User: The target is malonyl-[acyl-carrier protein] O-methyltransferase from Thermus.

Target sequence: MGEEMASALLRAAYAYDRLRAYPPEVAGRIATAIGHAVAARGEEPVLLELGVGTGRIALPLIARGYRYLALDCDPAMLEVFQKKAAGVMRKVRLLLADAREIPLPDESVHGVIAVHLWHLLPDWPKALAEALRVLKPSGVLLEGWERVEAEPECRLQERWRELVAEEGVLVERGLHGRRMAEVEEALRRLGLRPRTREVVAWREERTPREALEALAYRLYSFTKGVPEEAHARAMERLWAWAEAELGDLDRPFSVEKRFFLRSTRLS

Starting nanobody: EVQLVESGGGQVETGGSLRLSCQASGSIDSADSIAWFRQRPGKEREFVATIIIDLDRITYGSSVKGRFTISRDNAKSTVYLQMNSLKPEDTAVYYCYAFSFLGGSWGQGTQVTVSS

This is the structural model for those sequences.
Amino acid sequence: MGEEMASALLRAAYAYDRLRAYPPEVAGRIATAIGHAVAARGEEPVLLELGVGTGRIALPLIARGYRYLALDCDPAMLEVFQKKAAGVMRKVRLLLADAREIPLPDESVHGVIAVHLWHLLPDWPKALAEALRVLKPSGVLLEGWERVEAEPECRLQERWRELVAEEGVLVERGLHGRRMAEVEEALRRLGLRPRTREVVAWREERTPREALEALAYRLYSFTKGVPEEAHARAMERLWAWAEAELGDLDRPFSVEKRFFLRSTRLS
Amino acid sequence: EVQLVESGGGQVETGGSLRLSCQASGSIDSADSIAWFRQRPGKEREFVATIIIDLDRITYGSSVKGRFTISRDNAKSTVYLQMNSLKPEDTAVYYCYAFSFLGGSWGQGTQVTVSS
């Protein structure tokens, strides 16, 4: 019984890893941007990532020699990350913990990295306060997020939301954007100066089948709050709708992605 | 490979206390961390508390901090979760989890029910 549930959780984490991975050039560009923001001349920088997941941000940085504290409260994500980092664990410490209570001393890290984190946390001000607490006075908070533009995928996600609403479940729109703005406002109220830039833009190809599978496997955070039975019924109807409206589910479409980094230095 | 057995679950009234135990088949010093998770009815499994063994540091989920205390007894290869000021929303199956360089191990869970 416990082994079956553990296996399912691990399979979901591997699926997440495969579907959310960055192309190597993109991962490298993101790591370079983060490295430039962390200017710890004369010291070996220590980076903390909140919500490290399977390591798509962390692994390129670790390969570049950064000392890395990898925090996540989802043990399946950390298990996948650990396997991917096996050859470089010398520079890595894994922390199974909640970002709202970071198990590190005050002023102990040079950079705190949060990618796609704040919208997952109802009590995000506590997590932000913890991130600022563990940063050294000369440290930097680094927040990352993606924008994705893909007409067929947007239509699928919109239809999915309508279908789950017919099951009595309302999935909030725009939460990520509102949360990022709220965090920026909080940082400015503290007298800090967050600065945002686009780090990299790239194109990928996906099929409608792949987009449907990502929803079916519940790989996006916005799918997590939907009861399993309601989601399953919505997905059955979504597949039928997609065949009728999109035609060939294996015909690729272009997905434009952009990654943004917001840097906030404490001093 | 560490095997974990939870015990100490049961029914308790709001405001009451329970202590859960997680007994490991081997030394808990071989783990990187030992943690408690819970799954409330209709919800996903959520983090409750952890001991990071080699750092000797303890941290909690925000919903239980101040009410729950995690501790260990290395001689008995046991980790405890002391739960005070229990609320109906603490009703869940509580799971022990051990994480090491060999991967993770889950216990089978123990039911905690908090009545009004």

Model: All structures and binding outcomes here are computed predictions, unsupported by any experiment.

User: Numbering each chain sequentially, what does G103R in the binder's CDR3 do?

Model: It is predicted to be harmless, with no gain, so the starting design stays. Glycine only grazes target E79 and Q82, and arginine only grazes Q82. Binder L102 gains packing and a backbone hydrogen bond with Q82, while binder G104 loses its backbone bond to E79. These shifts may cancel out.

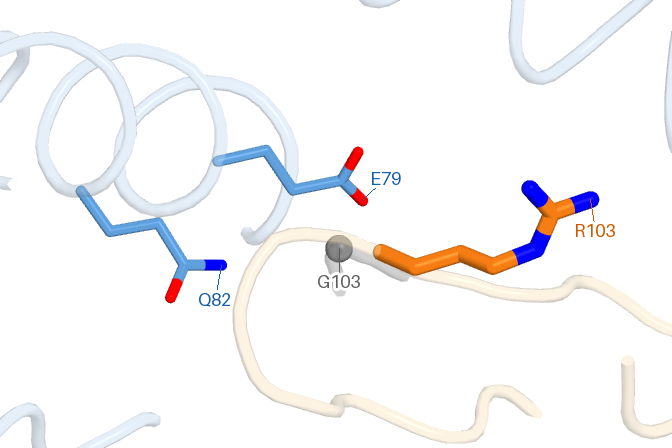
G103R beside target E79 and Q82, with the old side chain gray, the new one orange and target residues blue. Dashes in these pictures mark polar contacts in a single prediction; the text follows the consensus of the predictions, so the two can differ.

User: What about T59M in CDR2?

Model: The predicted effect is strongly negative. Threonine lies against target A97, E101 and P103, and hydrogen-bonds to the side chain and backbone of E101. The mutant cannot be placed reliably on the target. Methionine is longer and has no hydroxyl, which probably suits this spot poorly.

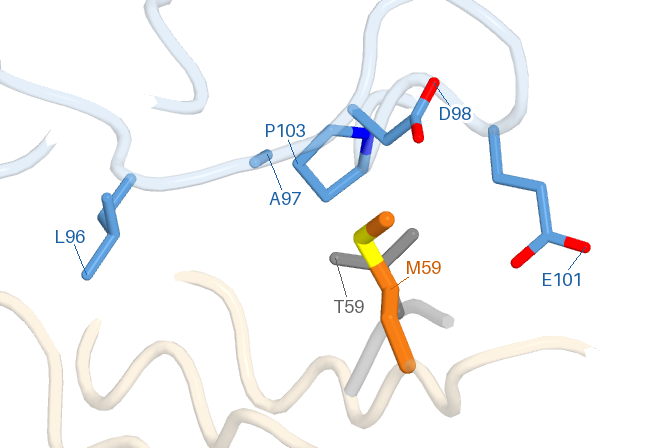
T59M with target A97, E101 and P103.

User: And Y97K in CDR3?

Model: This design is far less likely to bind, by the model. Tyrosine rests on target P75 and L96 and hydrogen-bonds to E79. Lysine could in principle pair with that glutamate, but no dependable binding arrangement emerges, suggesting that a charge cannot replace the ring.

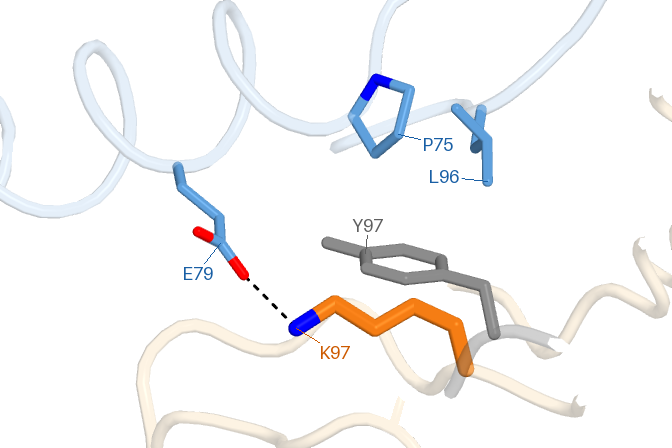
Y97K with target P75, E79 and L96.

User: How does Y97S fare?

Model: It is expected to reduce affinity. Serine hardly reaches target P75 and L96, and the bond to E79 disappears. Binder D32 and S33 gain hydrogen bonds to the backbone of a target strand, but binder T59 loses its hold on target A97 and its bonds to E101. Both replacements point to a need for tyrosine's reach and packing.

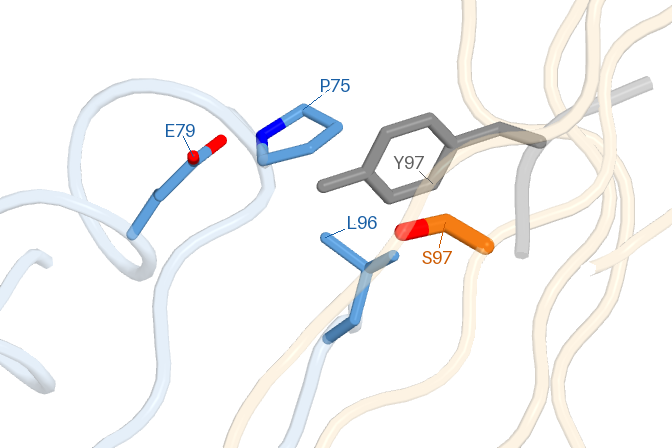
Y97S near target P75, E79 and L96.

User: What happens with F99S, also in CDR3?

Model: The mutation is predicted to be harmful. Phenylalanine spans L78, E79 and Q82 on a target helix and L94 on a strand. With serine, the binder's placement is uncertain, perhaps because a small polar group leaves those leucines uncovered.

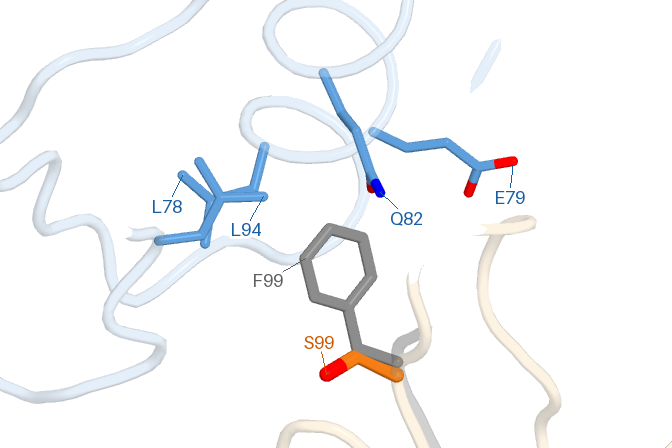
F99S with target L78, E79, Q82 and L94.

User: And F99Y?

Model: It is predicted to be severely damaging, and no trustworthy complex results. Tyrosine adds only a hydroxyl, which may lack room or a hydrogen-bond partner near target L78 and L94. The starting nanobody remains the best design so far.

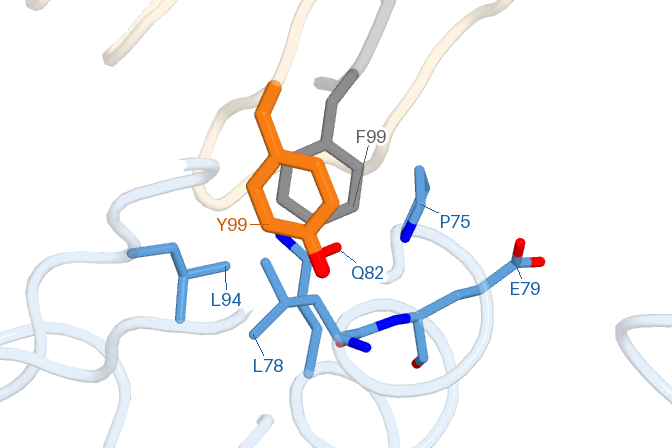
F99Y among target P75, L78, E79, Q82 and L94.

User: What does S33F in CDR1 do together with F99L?

Model: The pair is expected to enhance affinity and gives the best design so far. Where serine only brushes target L96, binder F33 covers L78, L94 and L96. Binder L99 keeps target L78, E79 and Q82 but gives up L94.

Elsewhere, binder D32 gains a hydrogen bond to target Q82, and binder F47 and T50 meet L96, while binder T59 and Y60 lose contacts with target E101. Fuller burial of the leucine patch plausibly outweighs these losses, though neither mutation can be credited alone.

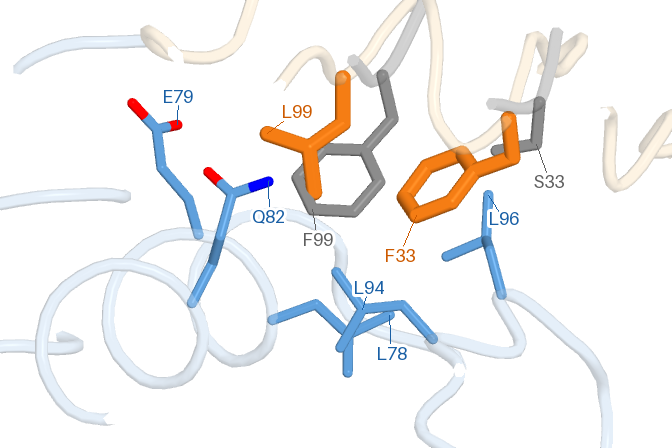
S33F and F99L with target L78, E79, Q82, L94 and L96.

User: With that pair carried forward, what about R57Y in CDR2?

Model: The predicted effect is negative. Arginine stretches along target P103 and P105, whereas tyrosine meets only P103. Binder T59 also loses its contact with target A97 and its bond to the E101 backbone. A rigid ring may follow this loop less well than a flexible chain.

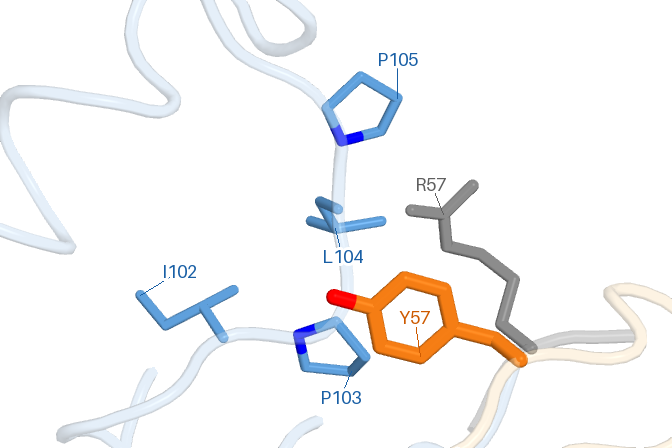
R57Y beside target I102, P103, L104 and P105.

User: And R57H?

Model: By the model, this design is also less likely to bind, so R57 stays. Histidine keeps only target P103, and binder T59 suffers the same losses. Binder K65 loses packing against target E101, although binder L99 gains L94. Again, a ring seems to unsettle the neighboring contacts.

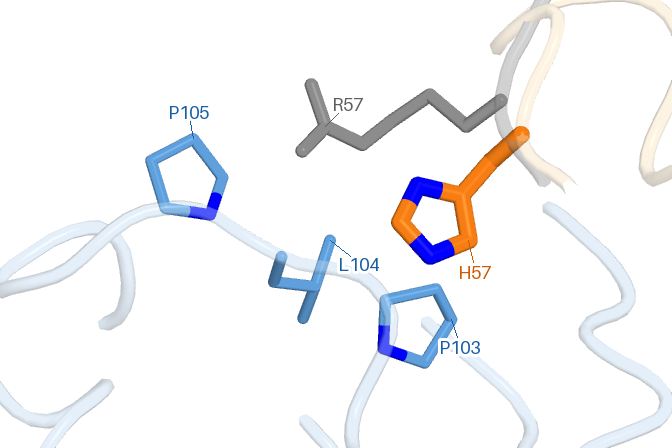
R57H beside target P103, L104 and P105.

User: What does A35F in CDR1 do?

Model: It is expected to reduce affinity sharply. Alanine makes only slight contact with target L96, and the mutant has no reliable position on the target. There is probably too little space for a ring, even beside a hydrophobic patch.

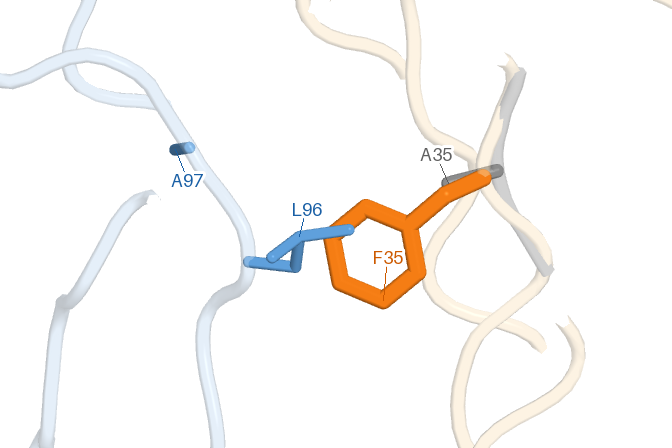
A35F laid onto the earlier design's pose, with target L96 and A97.

User: How about F101R in CDR3?

Model: This mutation is predicted to be advantageous and joins the best design so far. Phenylalanine merely skims target Q82, while arginine lies against M89. The benefit could come from that contact or from removing a hydrophobic ring that does little at the interface.

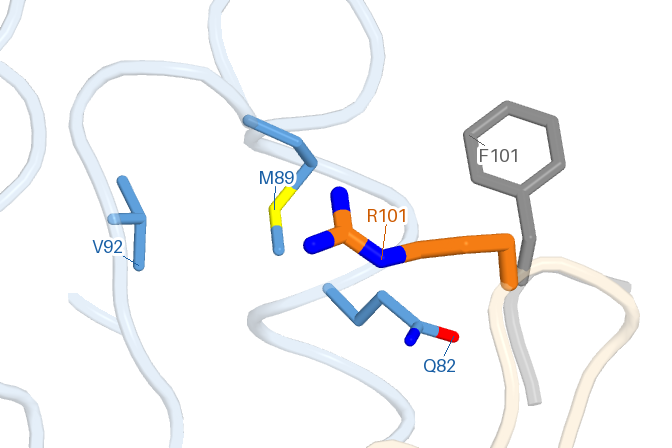
F101R with target Q82, M89 and V92.

User: On that background, what does A35W do?

Model: It is predicted to be very harmful. Alanine's light touch on target L96 gives way to a complex that cannot be modelled with confidence. Tryptophan is bulkier still than phenylalanine, so crowding is a likely explanation for both.

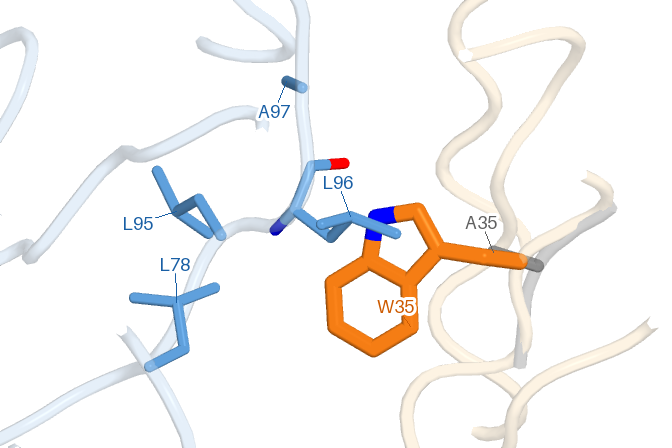
A35W laid onto the earlier design's pose, with target L78, L95, L96 and A97.

User: What about G104Y in CDR3?

Model: Binding becomes much less likely, by the model. Glycine's backbone hydrogen-bonds to target E79, and the tyrosine design finds no convincing placement. A large side chain may crowd the target or disfavor a loop shape that glycine allows.

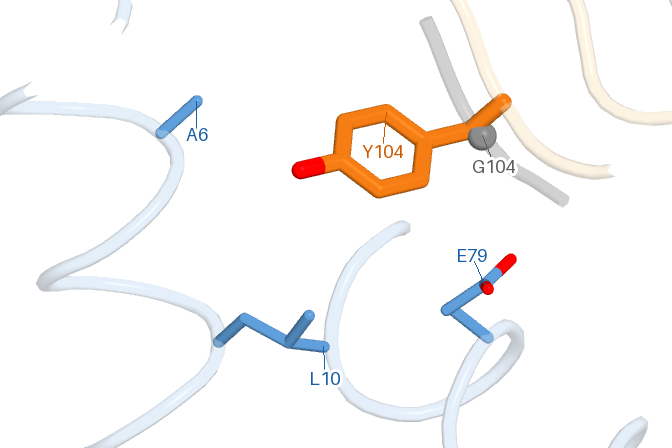
G104Y with target A6, L10 and E79.

User: And R101S?

Model: It is predicted to be tolerated, with essentially no change, so the best design so far keeps R101. Serine loses target M89 and scarcely reaches Q82. This suggests that the earlier gain owes more to removing phenylalanine than to touching M89.

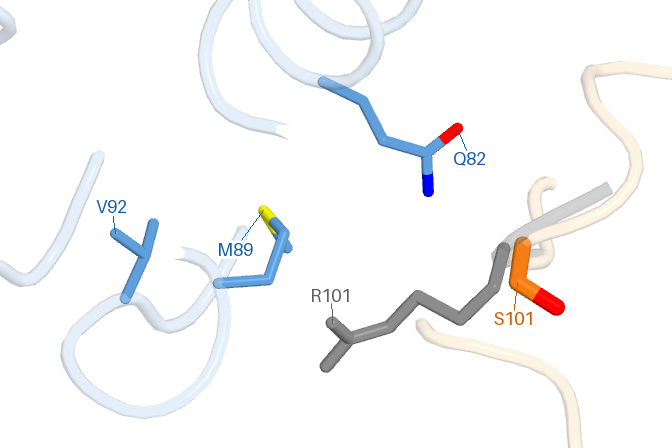
R101S with target Q82, M89 and V92.

User: What does D32N in CDR1 do?

Model: The predicted effect is positive, and the mutation is kept. Both side chains hydrogen-bond to target Q82 and rest against L94, and binder R57 loses target P105, so the contacts do not explain the gain. Possibly a neutral amide is easier to bury beside leucine than a charged carboxylate.

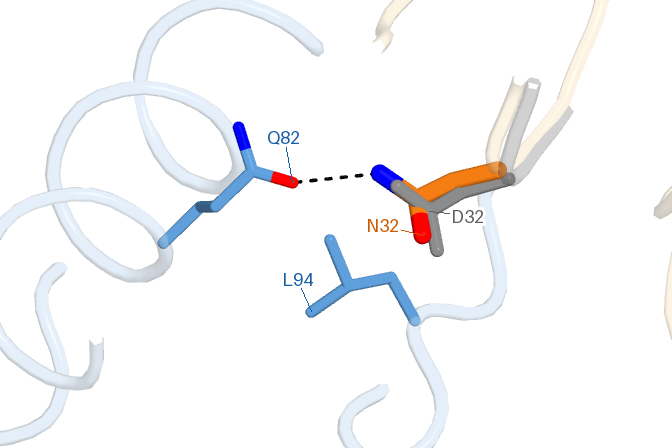
D32N with target Q82 and L94.

User: How does G104A fare?

Model: It is predicted to be damaging, so glycine stays. Alanine touches target E79 but loses the backbone hydrogen bond, and binder Y97 switches its bond from E79 to the target P75 backbone. Binder R45 gains a salt bridge with target D74, while binder R57 trades target L104 and a bond to the P103 backbone for contact with P105.

Even a methyl group appears to shift the interface. Since G103R loses the G104 bond at no predicted cost, space or loop shape may matter more than that bond.

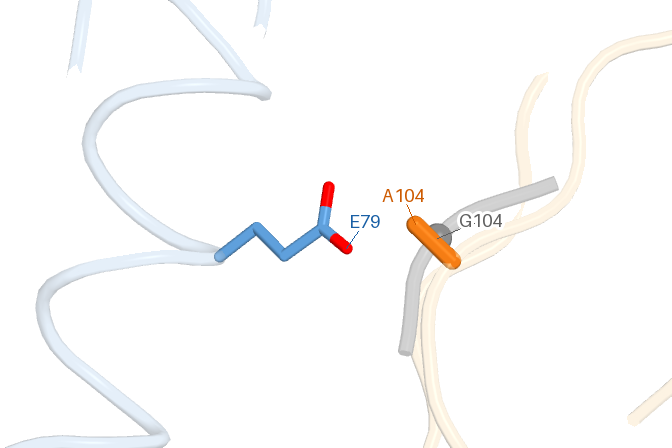
G104A beside target E79.

User: Which design is best overall?

Model: The one carrying D32N, S33F, F99L and F101R, which the model makes far more likely to bind than the starting nanobody.

Its sequence: EVQLVESGGGQVETGGSLRLSCQASGSIDSANFIAWFRQRPGKEREFVATIIIDLDRITYGSSVKGRFTISRDNAKSTVYLQMNSLKPEDTAVYYCYALSRLGGSWGQGTQVTVSS

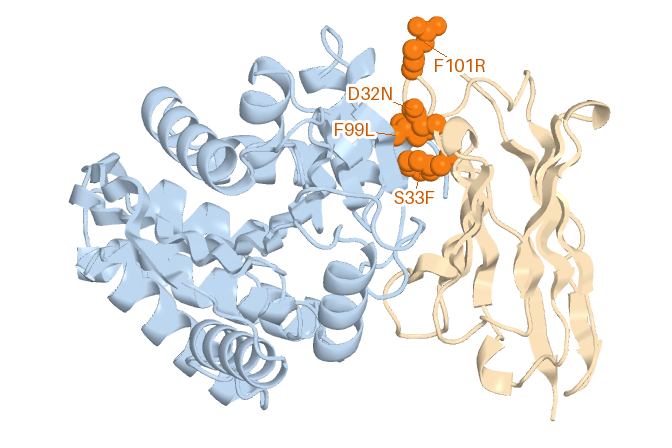
The whole final complex, with the target pale blue, the binder pale orange and side chains that differ from the start as orange spheres.

User: What does this target want from a binder?

Model: The predictions favor hydrophobic cover over target L78, L94 and L96, with polar partners around it. Binder F33 and L99 supply that cover as a pair, joined at L96 by F37, F47 and T50. Binder Y97 offers a ring for target P75 and a hydroxyl for E79, and neutral N32 is preferred to aspartate beside target Q82.

Along the target loop around E101 and P103, the predictions favor a short, hydrogen-bonding threonine at binder position 59 and a flexible arginine at 57. Binder D54 and K65 form modelled salt bridges with target R93 and E101, respectively, though no mutation tests them. Binder position 101 does equally well with arginine or serine, and 103 accepts glycine or arginine.

In the binder, the predictions argue against bulky rings at 35, rings at 57, methionine at 59, lysine or serine at 97, serine or tyrosine at 99, and even a small side chain in place of G104.